Researcher: The target is a DUF2505 domain-containing protein from Pseudomonadota, possibly just one domain of it. Its site is largely hydrophobic, formed mainly by helices and loops, and the binder is an 80-residue minibinder.

Target sequence: MTDAMLKRQERHEFSKPVGLVVACWTDEAFLAGMMEAQGSRDVSVTVERPEPGQIHVAITRQVPVKAPALIRSVIGSWLNLTQNDIWQQHADGSWTAVRNAKPKGLAAEGAAQITLAPSSDDATQCEAQISVSSRAPMVADMVEKLMLEDSTKLLLEEFAWIDTHG

Starting binder: DEEDEDDEEEEEEMELIFHLLYVFQAYLKAKYGEEEFDEEGAEEDFAEFLNEYFSPEEAEELMRIFNRARRRRRRRRQQQ

Predicted complex (target, then binder):
């Protein structure tokens, strides 16, 4: 088995009940507002609740290419990103999410496993494992490293947005 | 036939260049910060990037592939 996957663990505590954290992270307007504030356009967020305690979030958006004209002349000024999060509530009151994310045009995929556990009535402990893999010829390791860094940064921004706007 | 093979090679080259430029964006961000870059020096920066991460032979080949990709994109814009 070839080892083409990189992983990183992040932990965060929200000073909010777990239900509120999940509500923020699965709300169409909250998520669209966050992404638009961060420079995305054509943001589409769809939320489905096929049964109690299960939430499916599907997101598409365009992120700006902040780069010289040399780069933009080849890859364009906007990159399409697709993301799907599946949230599941558990009997002990915790929630988990499985995230899959894919930039269009890259032979690369990102994933995350997120666990939210009540640490008190007014606080939630978050643990997230981020993983990335790429099949890109010649540059897979470089793509994985940089995609992991970008994915981690985006997750930390989600934590901060929920902390301040939740 | 040969035209179909040329299209497949072009597609493979464009895919490679997409990934290479994705990585190059991160290189520029590390060098200049998120909101700054040198438009006039971008090609020199790209050559520096290639030479930092690839052998001289690989860097030369990647530069040739990149210049083909630029010519293809210029042609498509002019046809519109």
């Amino acid at each position: 088995m070839t080892d083409a996957m990189l992983k990183r663990q992040e932990r965060h505590e929200f000073s909010k009940p777990v239900g509120l954290v999940v509500a923020c992270w699965t709300d169409e307007a909250f998520l669209a507002g966050m992404m638009e504030a961060q420079g995305s356009r054509d943001v589409s967020v769809t939320v489905e609740r096929p049964e109690p305690g299960q939430i499916h979030v599907a997101i598409t958006r365009q992120v700006p290419v902040k780069a010289p004209a040399l780069i933009r002349s080849v890859i364009g000024s906007w990159l399409n990103l697709t993301q799907n999060d599946i949230w599941q509530q558990h009997a002990d009151g915790s929630w988990t999410a499985v995230r899959n994310a894919k930039p269009k045009g890259l032979a690369a995929e990102g994933a995350a496993q997120i666990t939210l556990a009540p640490s008190s009535d007014d606080a939630t402990q978050c643990e997230a494992q981020i993983s990335v893999s790429s099949r890109a010829p010649m540059v897979a390791d470089m793509v994985e490293k940089l995609m992991l860094e970008d994915s981690t940064k985006l997750l930390l921004e989600e934590f901060a947005w929920i902390d301040t706007h939740g | 036939d040969e035209e179909d093979e040329d299209d497949e090679e072009e597609e493979e080259e464009m895919e490679l260049i997409f990934h290479l430029l994705y990585v190059f964006q991160a290189y520029l961000k590390a060098k200049y910060g998120e909101e700054e870059f040198d438009e006039e020096g971008a090609e020199e920066d790209f050559a520096e990037f290639l030479n930092e991460y690839f052998s001289p032979e690989e860097a030369e080949e990647l530069m040739r592939i990149f210049n083909r990709a630029r010519r293809r994109r210029r042609r498509r814009r002019q046809q519109q």

Modeller: All structures and binding effects here are computed, not measured, and may be mistaken. Every change is to the binder, and each design is compared with the baseline, the best so far.

Researcher: Is changing alanine 42 to glycine, tyrosine 53 to arginine, phenylalanine 54 to glycine and arginine 73 to alanine likely to hurt the interaction?

Modeller: No, predicted binding stays about the same, so the baseline stands. Packing against the target's Pro68 and Met142 thins, and a hydrogen bond to its Val74 backbone disappears. New contacts from binder Phe18 and Val23 may compensate.

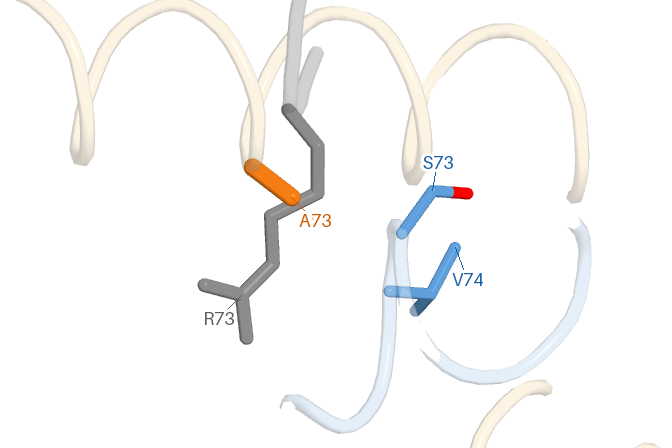
Arginine 73 to alanine near target Ser73 and Val74, with old side chains gray, new ones orange and target residues blue. Only one of the repeated predictions is pictured each time, with dashes for its possible hydrogen bonds; the text goes by what most predictions agree on, which may be fewer bonds.

Researcher: What happens to predicted affinity with histidine 19 to asparagine, in helix 1?

Modeller: It rises, making this the baseline. Histidine hydrogen-bonds to the target's Ala107 backbone. Asparagine keeps that bond and adds one to Gly105, though it gives up contact with Val143. A compact amide, able to donate and accept hydrogen bonds, seems to suit this loop's exposed backbone.

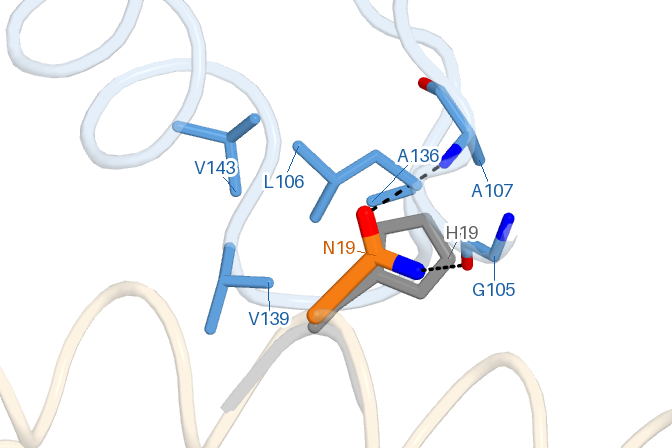
Histidine 19 to asparagine beside target Gly105, Leu106 and Ala107.

Researcher: Which is predicted to bind more strongly, the baseline or a design with glutamate 15 to phenylalanine, phenylalanine 18 to leucine, valine 23 to tryptophan and glutamine 25 to glutamate?

Modeller: The baseline is predicted to be far stronger, and stays. The variant has no reliable placement on the target. Val23 sits against the target's Met142, Val143 and Leu146, where tryptophan might be too bulky, but any of these helix 1 changes could contribute.

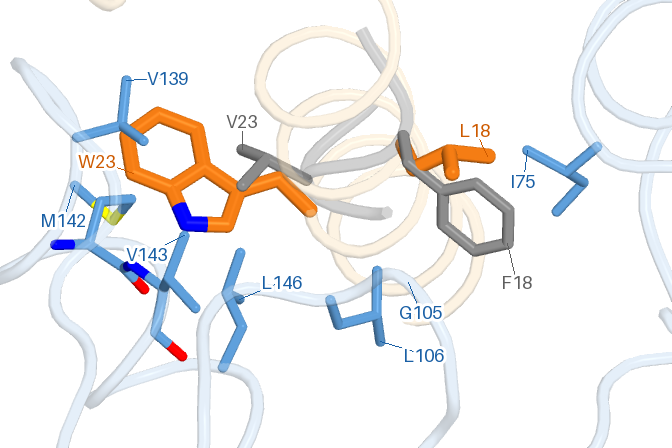
Valine 23 to tryptophan and phenylalanine 18 to leucine, with target Ile75, Leu106, Met142 and Leu146.

Researcher: Would glutamine 25 to isoleucine with tyrosine 53 to leucine weaken the modelled interaction?

Modeller: No, the pair is predicted to help, and both enter the baseline. Ile25 keeps glutamine's contact with the target's Ala67 and adds Ile71. In helix 2, Leu53 rests on the target's Met142, which tyrosine only grazes. Both plausibly bury more hydrophobic surface, though their contributions cannot be separated.

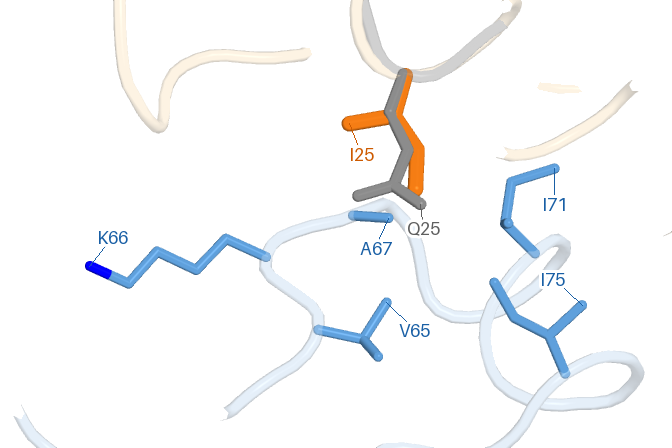
Glutamine 25 to isoleucine near target Ala67 and Ile71.

Researcher: Describe the effect on predicted affinity of glutamate 15 to arginine, glutamate 34 to lysine, phenylalanine 37 to leucine and arginine 70 to histidine.

Modeller: Predicted affinity falls, so none is kept. Position 15 leaves the target's Ala107, loop position 34 loses its salt bridge to Lys153, and Leu37 holds Pro68 but not Ala67. His70 gains a hydrogen bond to the target's Ser73, apparently too little to offset the rest.

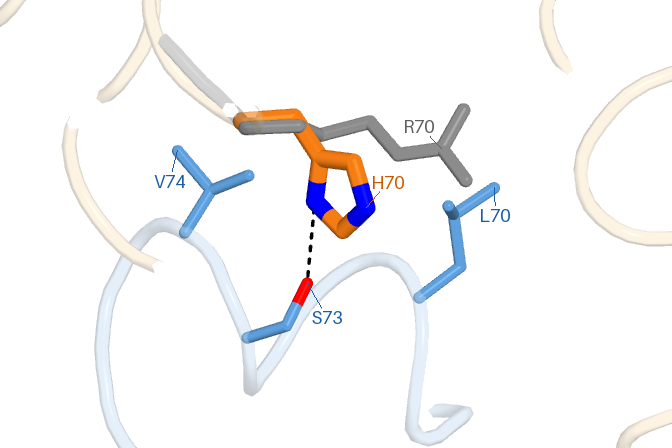
Arginine 70 to histidine beside target Leu70, Ser73 and Val74.

Researcher: Rank glutamate 5 to leucine, glutamate 15 to proline, asparagine 19 to threonine and glutamate 35 to aspartate, together, against the baseline.

Modeller: They look equivalent in the prediction, and the baseline remains. Thr19 loses the bond to the target's Gly105 but packs against Val139 and Val143, perhaps an even trade. Asp35 preserves a salt bridge to the target's Lys66, Pro15 only brushes its Ala107, and position 5 stays clear.

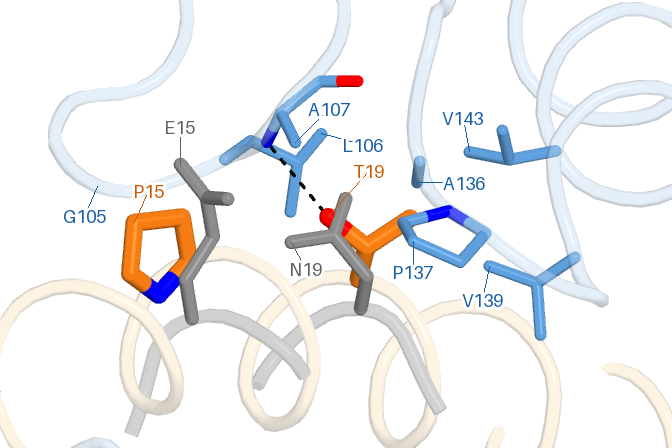
Asparagine 19 to threonine and glutamate 15 to proline near target Gly105, Ala107 and Val143.

Researcher: Does predicted binding suffer with phenylalanine 18 to valine, phenylalanine 24 to glutamine, leucine 53 to methionine and arginine 73 to tyrosine?

Modeller: Yes, it likely does, so the baseline stays. Val18 retains only Ile75 of phenylalanine's target contacts, and Tyr73 lacks arginine's bond to the Val74 backbone. Met53 still meets the target's Met142, while Gln24 puts a polar group against its Ile71. Binder Tyr22 and Arg77 also lose backbone hydrogen bonds. No single cause is isolated.

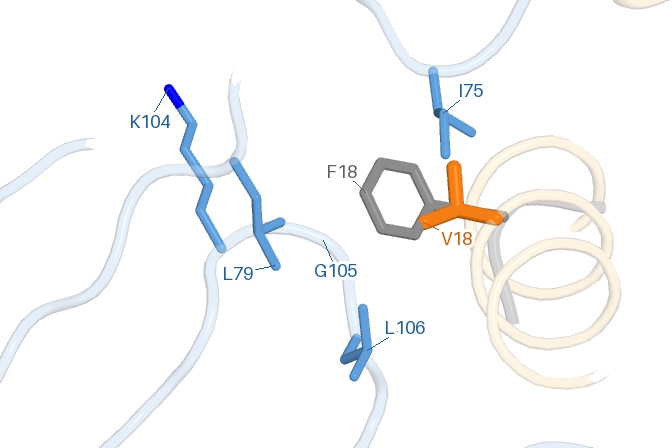
Phenylalanine 18 to valine near target Ile75, Leu79 and Leu106.

Researcher: How does computed affinity respond to glutamate 34 to lysine, glutamate 35 to arginine, alanine 42 to valine and arginine 73 to glutamine?

Modeller: Predicted affinity rises, and all four join the baseline. In helix 2, Val42 adds the target's Ile71 to alanine's contacts with Pro68 and Leu70, plausibly filling a hydrophobic gap. Gln73 preserves the bond to the target's Val74. Salt bridges to its Lys153 and Lys66 vanish, so they appear dispensable, although the gain belongs to the set.

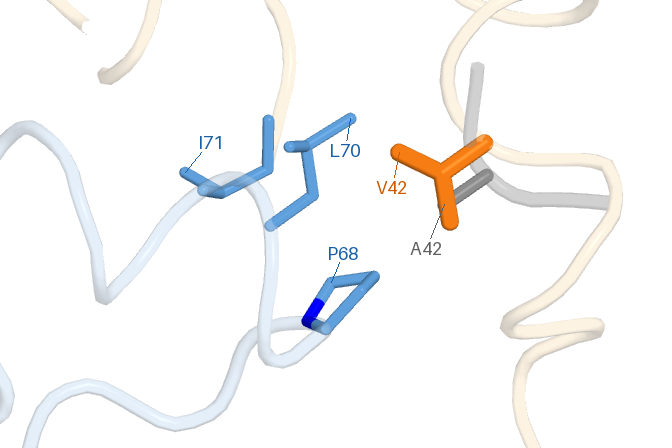
Alanine 42 to valine beside target Pro68, Leu70 and Ile71.

Researcher: Which is expected to be stronger, arginine 70 to alanine in helix 3, or the baseline?

Modeller: Neither, as modelled, so arginine stays. It lies against the target's Leu70 and Val74, whereas alanine merely skims Val74. That packing seems to contribute little.

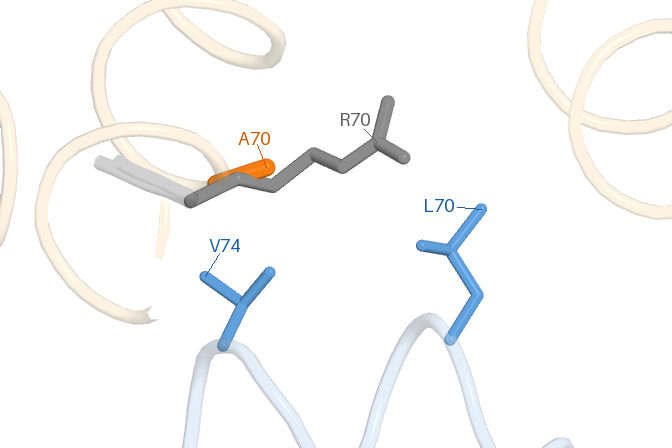
Arginine 70 to alanine near target Leu70 and Val74.

Researcher: Is asparagine 19 to serine with leucine 20 to isoleucine likely to do harm?

Modeller: No, predicted binding is about level, and neither is kept. Ser19 retains only the bond to the target's Ala107. Ile20 settles against its Val139, which leucine hardly reaches, possibly making up the difference.

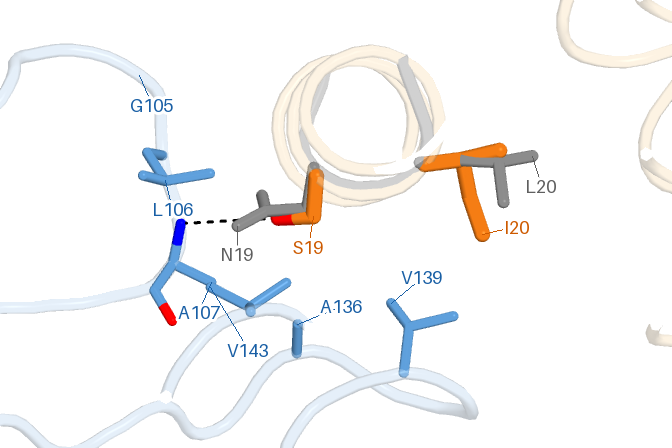
Asparagine 19 to serine and leucine 20 to isoleucine near target Ala107 and Val139.

Researcher: What do phenylalanine 18 to tyrosine and leucine 21 to methionine do to modelled affinity?

Modeller: Predicted affinity falls, leaving the baseline in place. Tyr18 keeps phenylalanine's contacts, but Met21 loses the target's Val74, and binder Val42 slips off Ile71. Branched leucine may fit that helix better, though tyrosine's hydroxyl could also carry a cost.

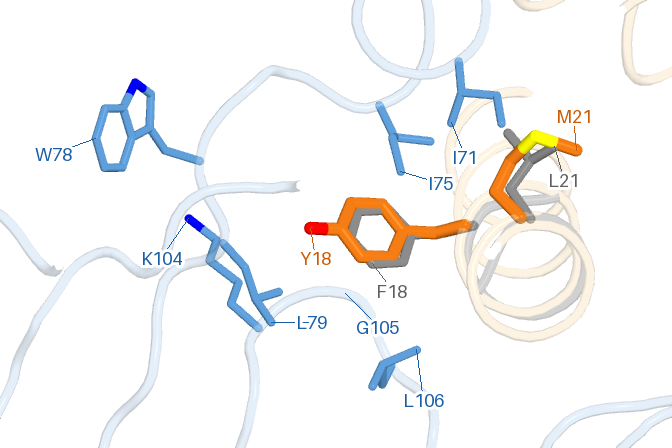
Phenylalanine 18 to tyrosine and leucine 21 to methionine near target Ile71, Ile75 and Leu79.

Researcher: How does phenylalanine 66 to leucine rank against the baseline?

Modeller: The baseline is expected to bind more strongly, and stands. From helix 3, Phe66 spans the target's Leu70 and Ile71, while leucine reaches only Leu70. Binder Leu21 and Val42 also lose contact with Ile75 and Ile71 respectively, suggesting that the ring supports a whole hydrophobic cluster.

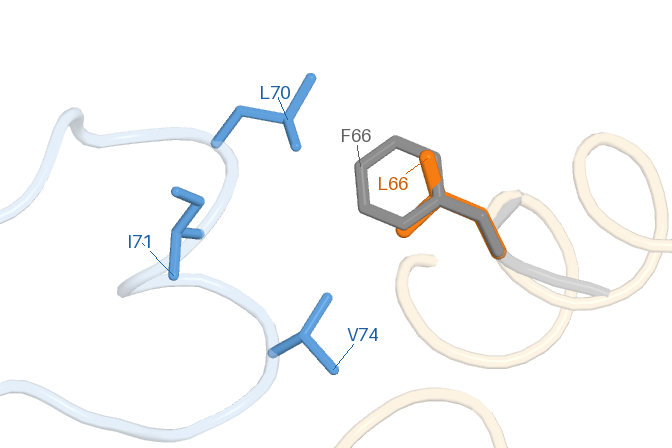
Phenylalanine 66 to leucine beside target Leu70, Ile71 and Val74.

Researcher: Would asparagine 19 to lysine, isoleucine 25 to valine, leucine 28 to lysine and arginine 70 to glutamate hurt the predicted interaction?

Modeller: Yes, predicted binding is far worse, and all are dropped. No dependable bound arrangement emerges. Lysines replace the amide that bonds to the target's Gly105 and Ala107 and the leucine covering its Pro68. Burying charge there could be costly, but that is only inference.

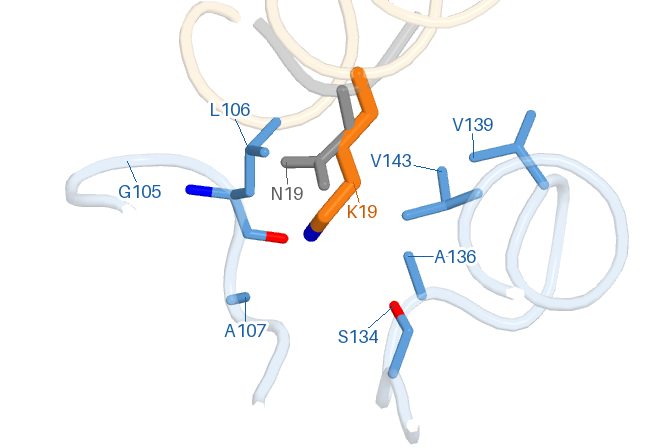
Asparagine 19 to lysine near target Gly105, Ala107 and Ala136.

Researcher: Describe the expected affinity after glutamate 39 to glutamine and arginine 70 to valine.

Modeller: Predicted affinity holds steady, as does the baseline. Like glutamate, loop residue Gln39 packs against the target's Pro68 and bonds to its Ala69 backbone, so the charge seems unnecessary. Val70 preserves arginine's contacts with the target's Leu70 and Val74.

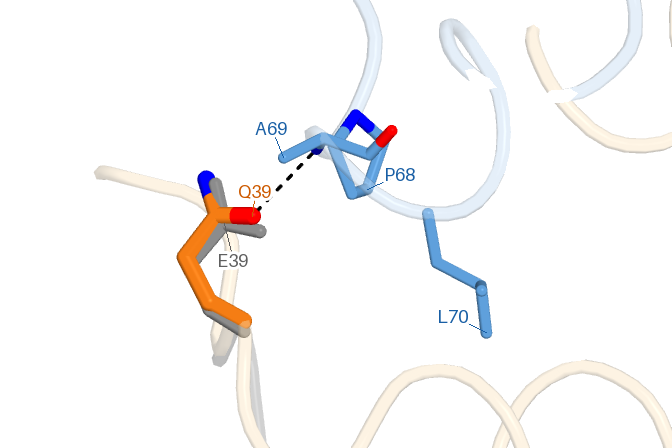
Glutamate 39 to glutamine beside target Pro68, Ala69 and Leu70.

Researcher: Which is predicted to bind better, the baseline or glutamate 15 to proline with leucine 16 to glutamate?

Modeller: The baseline has the stronger predicted binding and is retained. The two helix 1 positions lose their contacts with the target's Ala107 and Pro137 respectively. Pro15 is tolerated in an earlier combination, which casts suspicion on losing hydrophobic Leu16, without proving it.

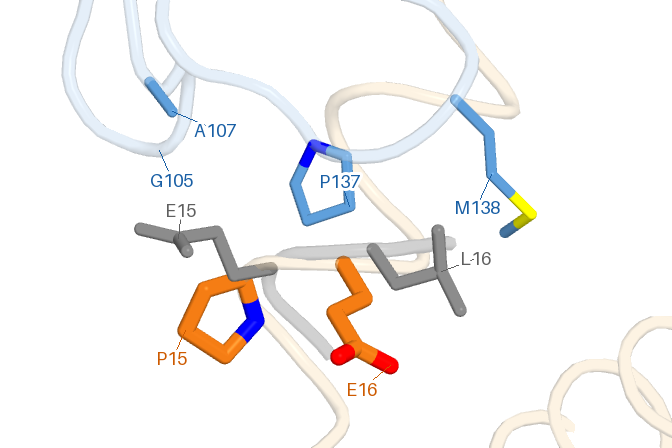
Glutamate 15 to proline and leucine 16 to glutamate near target Ala107 and Pro137.

Researcher: Is glutamate 5 to leucine, alone, expected to weaken binding?

Modeller: No, the predicted interaction stays about the same, and glutamate remains. Neither side chain at this loop position makes lasting contact with the target.

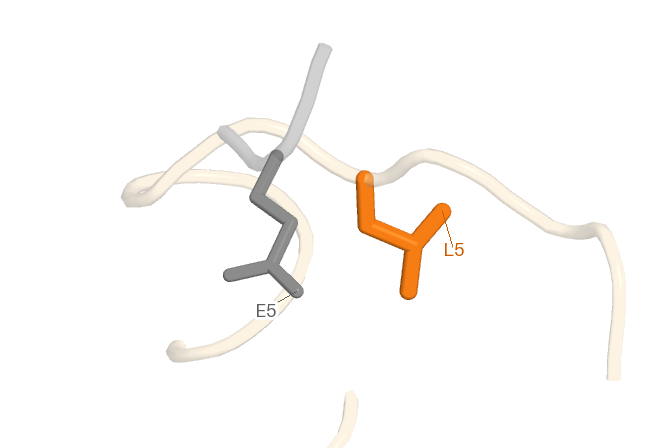
Glutamate 5 to leucine, with no target residue close enough to draw.

Researcher: How does computed affinity move with leucine 16 to methionine and glutamate 39 to alanine?

Modeller: Predicted affinity falls, so neither is adopted. Met16 still touches the target's Pro137, but Ala39 loses both the Pro68 packing and the Ala69 hydrogen bond. Since glutamine preserves these without a penalty, their loss is the likelier cause.

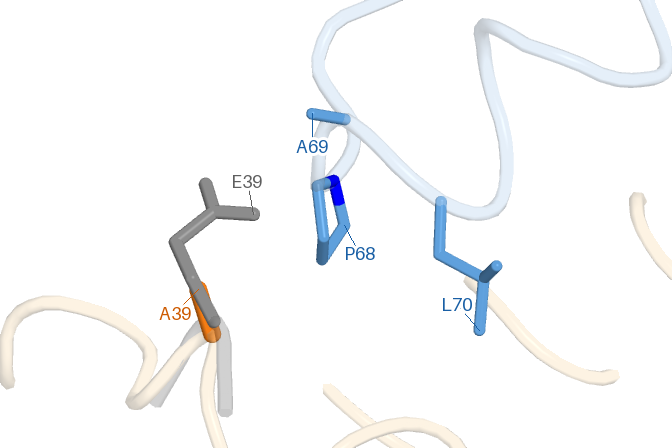
Glutamate 39 to alanine near target Pro68 and Ala69.

Researcher: Rank phenylalanine 18 to glutamate against the baseline.

Modeller: They are predicted to be about equal, so phenylalanine stays. Glutamate keeps the target's Ile75 but loses Leu79, Gly105 and Leu106. The contacts do not explain this tolerance, which cautions against blaming position 18 for the earlier declines.

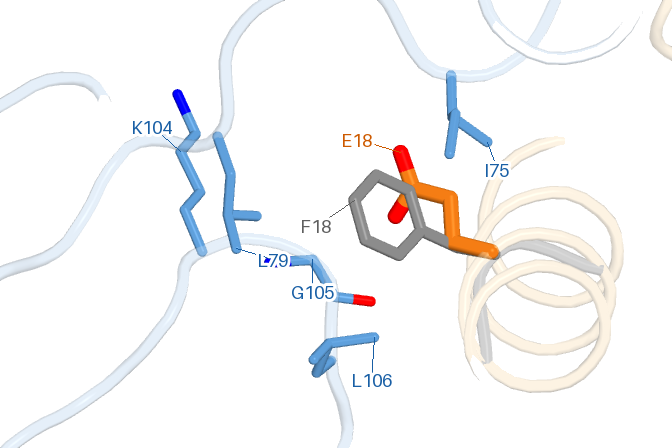
Phenylalanine 18 to glutamate near target Ile75, Leu79 and Lys104.

Researcher: Which design is best overall?

Modeller: The current baseline, with a confidently modelled interface and far better predicted binding than the start. It carries Asn19, Ile25, Lys34, Arg35, Val42, Leu53 and Gln73.

Final binder: DEEDEDDEEEEEEMELIFNLLYVFIAYLKAKYGKREFDEEGVEEDFAEFLNELFSPEEAEELMRIFNRARRRQRRRRQQQ

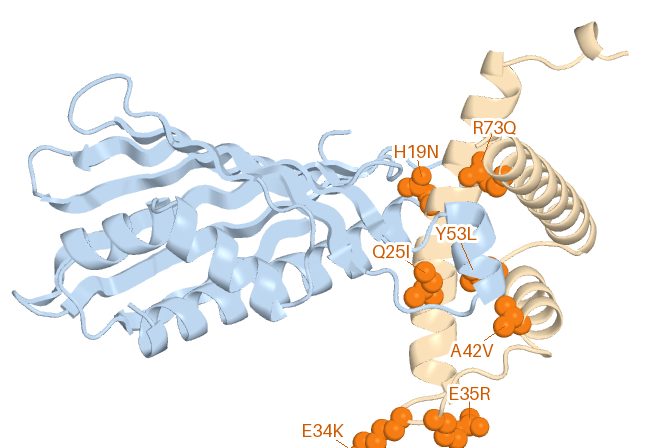
The final complex, target pale blue and binder pale orange, with side chains that differ from the start as orange spheres.

Researcher: What does this target want from a binder?

Modeller: The predictions favor close hydrophobic packing over the target's Pro68 to Ile75 stretch, supplied by binder Leu21, Ile25, Val42 and especially aromatic Phe66. Binder Val23 and Leu53 cover the target's Met142, and Leu16 covers its Pro137. Tyr22 adds packing and a hydrogen bond to the target's Asp150, though it is never varied.

They also favor polar groups that meet target backbone: a compact one at binder position 19, where asparagine improves on histidine, and glutamate or glutamine at 39. Positions 5, 18 and 70 look permissive, and the salt bridges from 34 and 35 expendable. The predictions argue against shrinking Phe66 and, less certainly because those changes come in groups, against alanine at 39, great bulk at 23, or charge at 16, 19 and 28.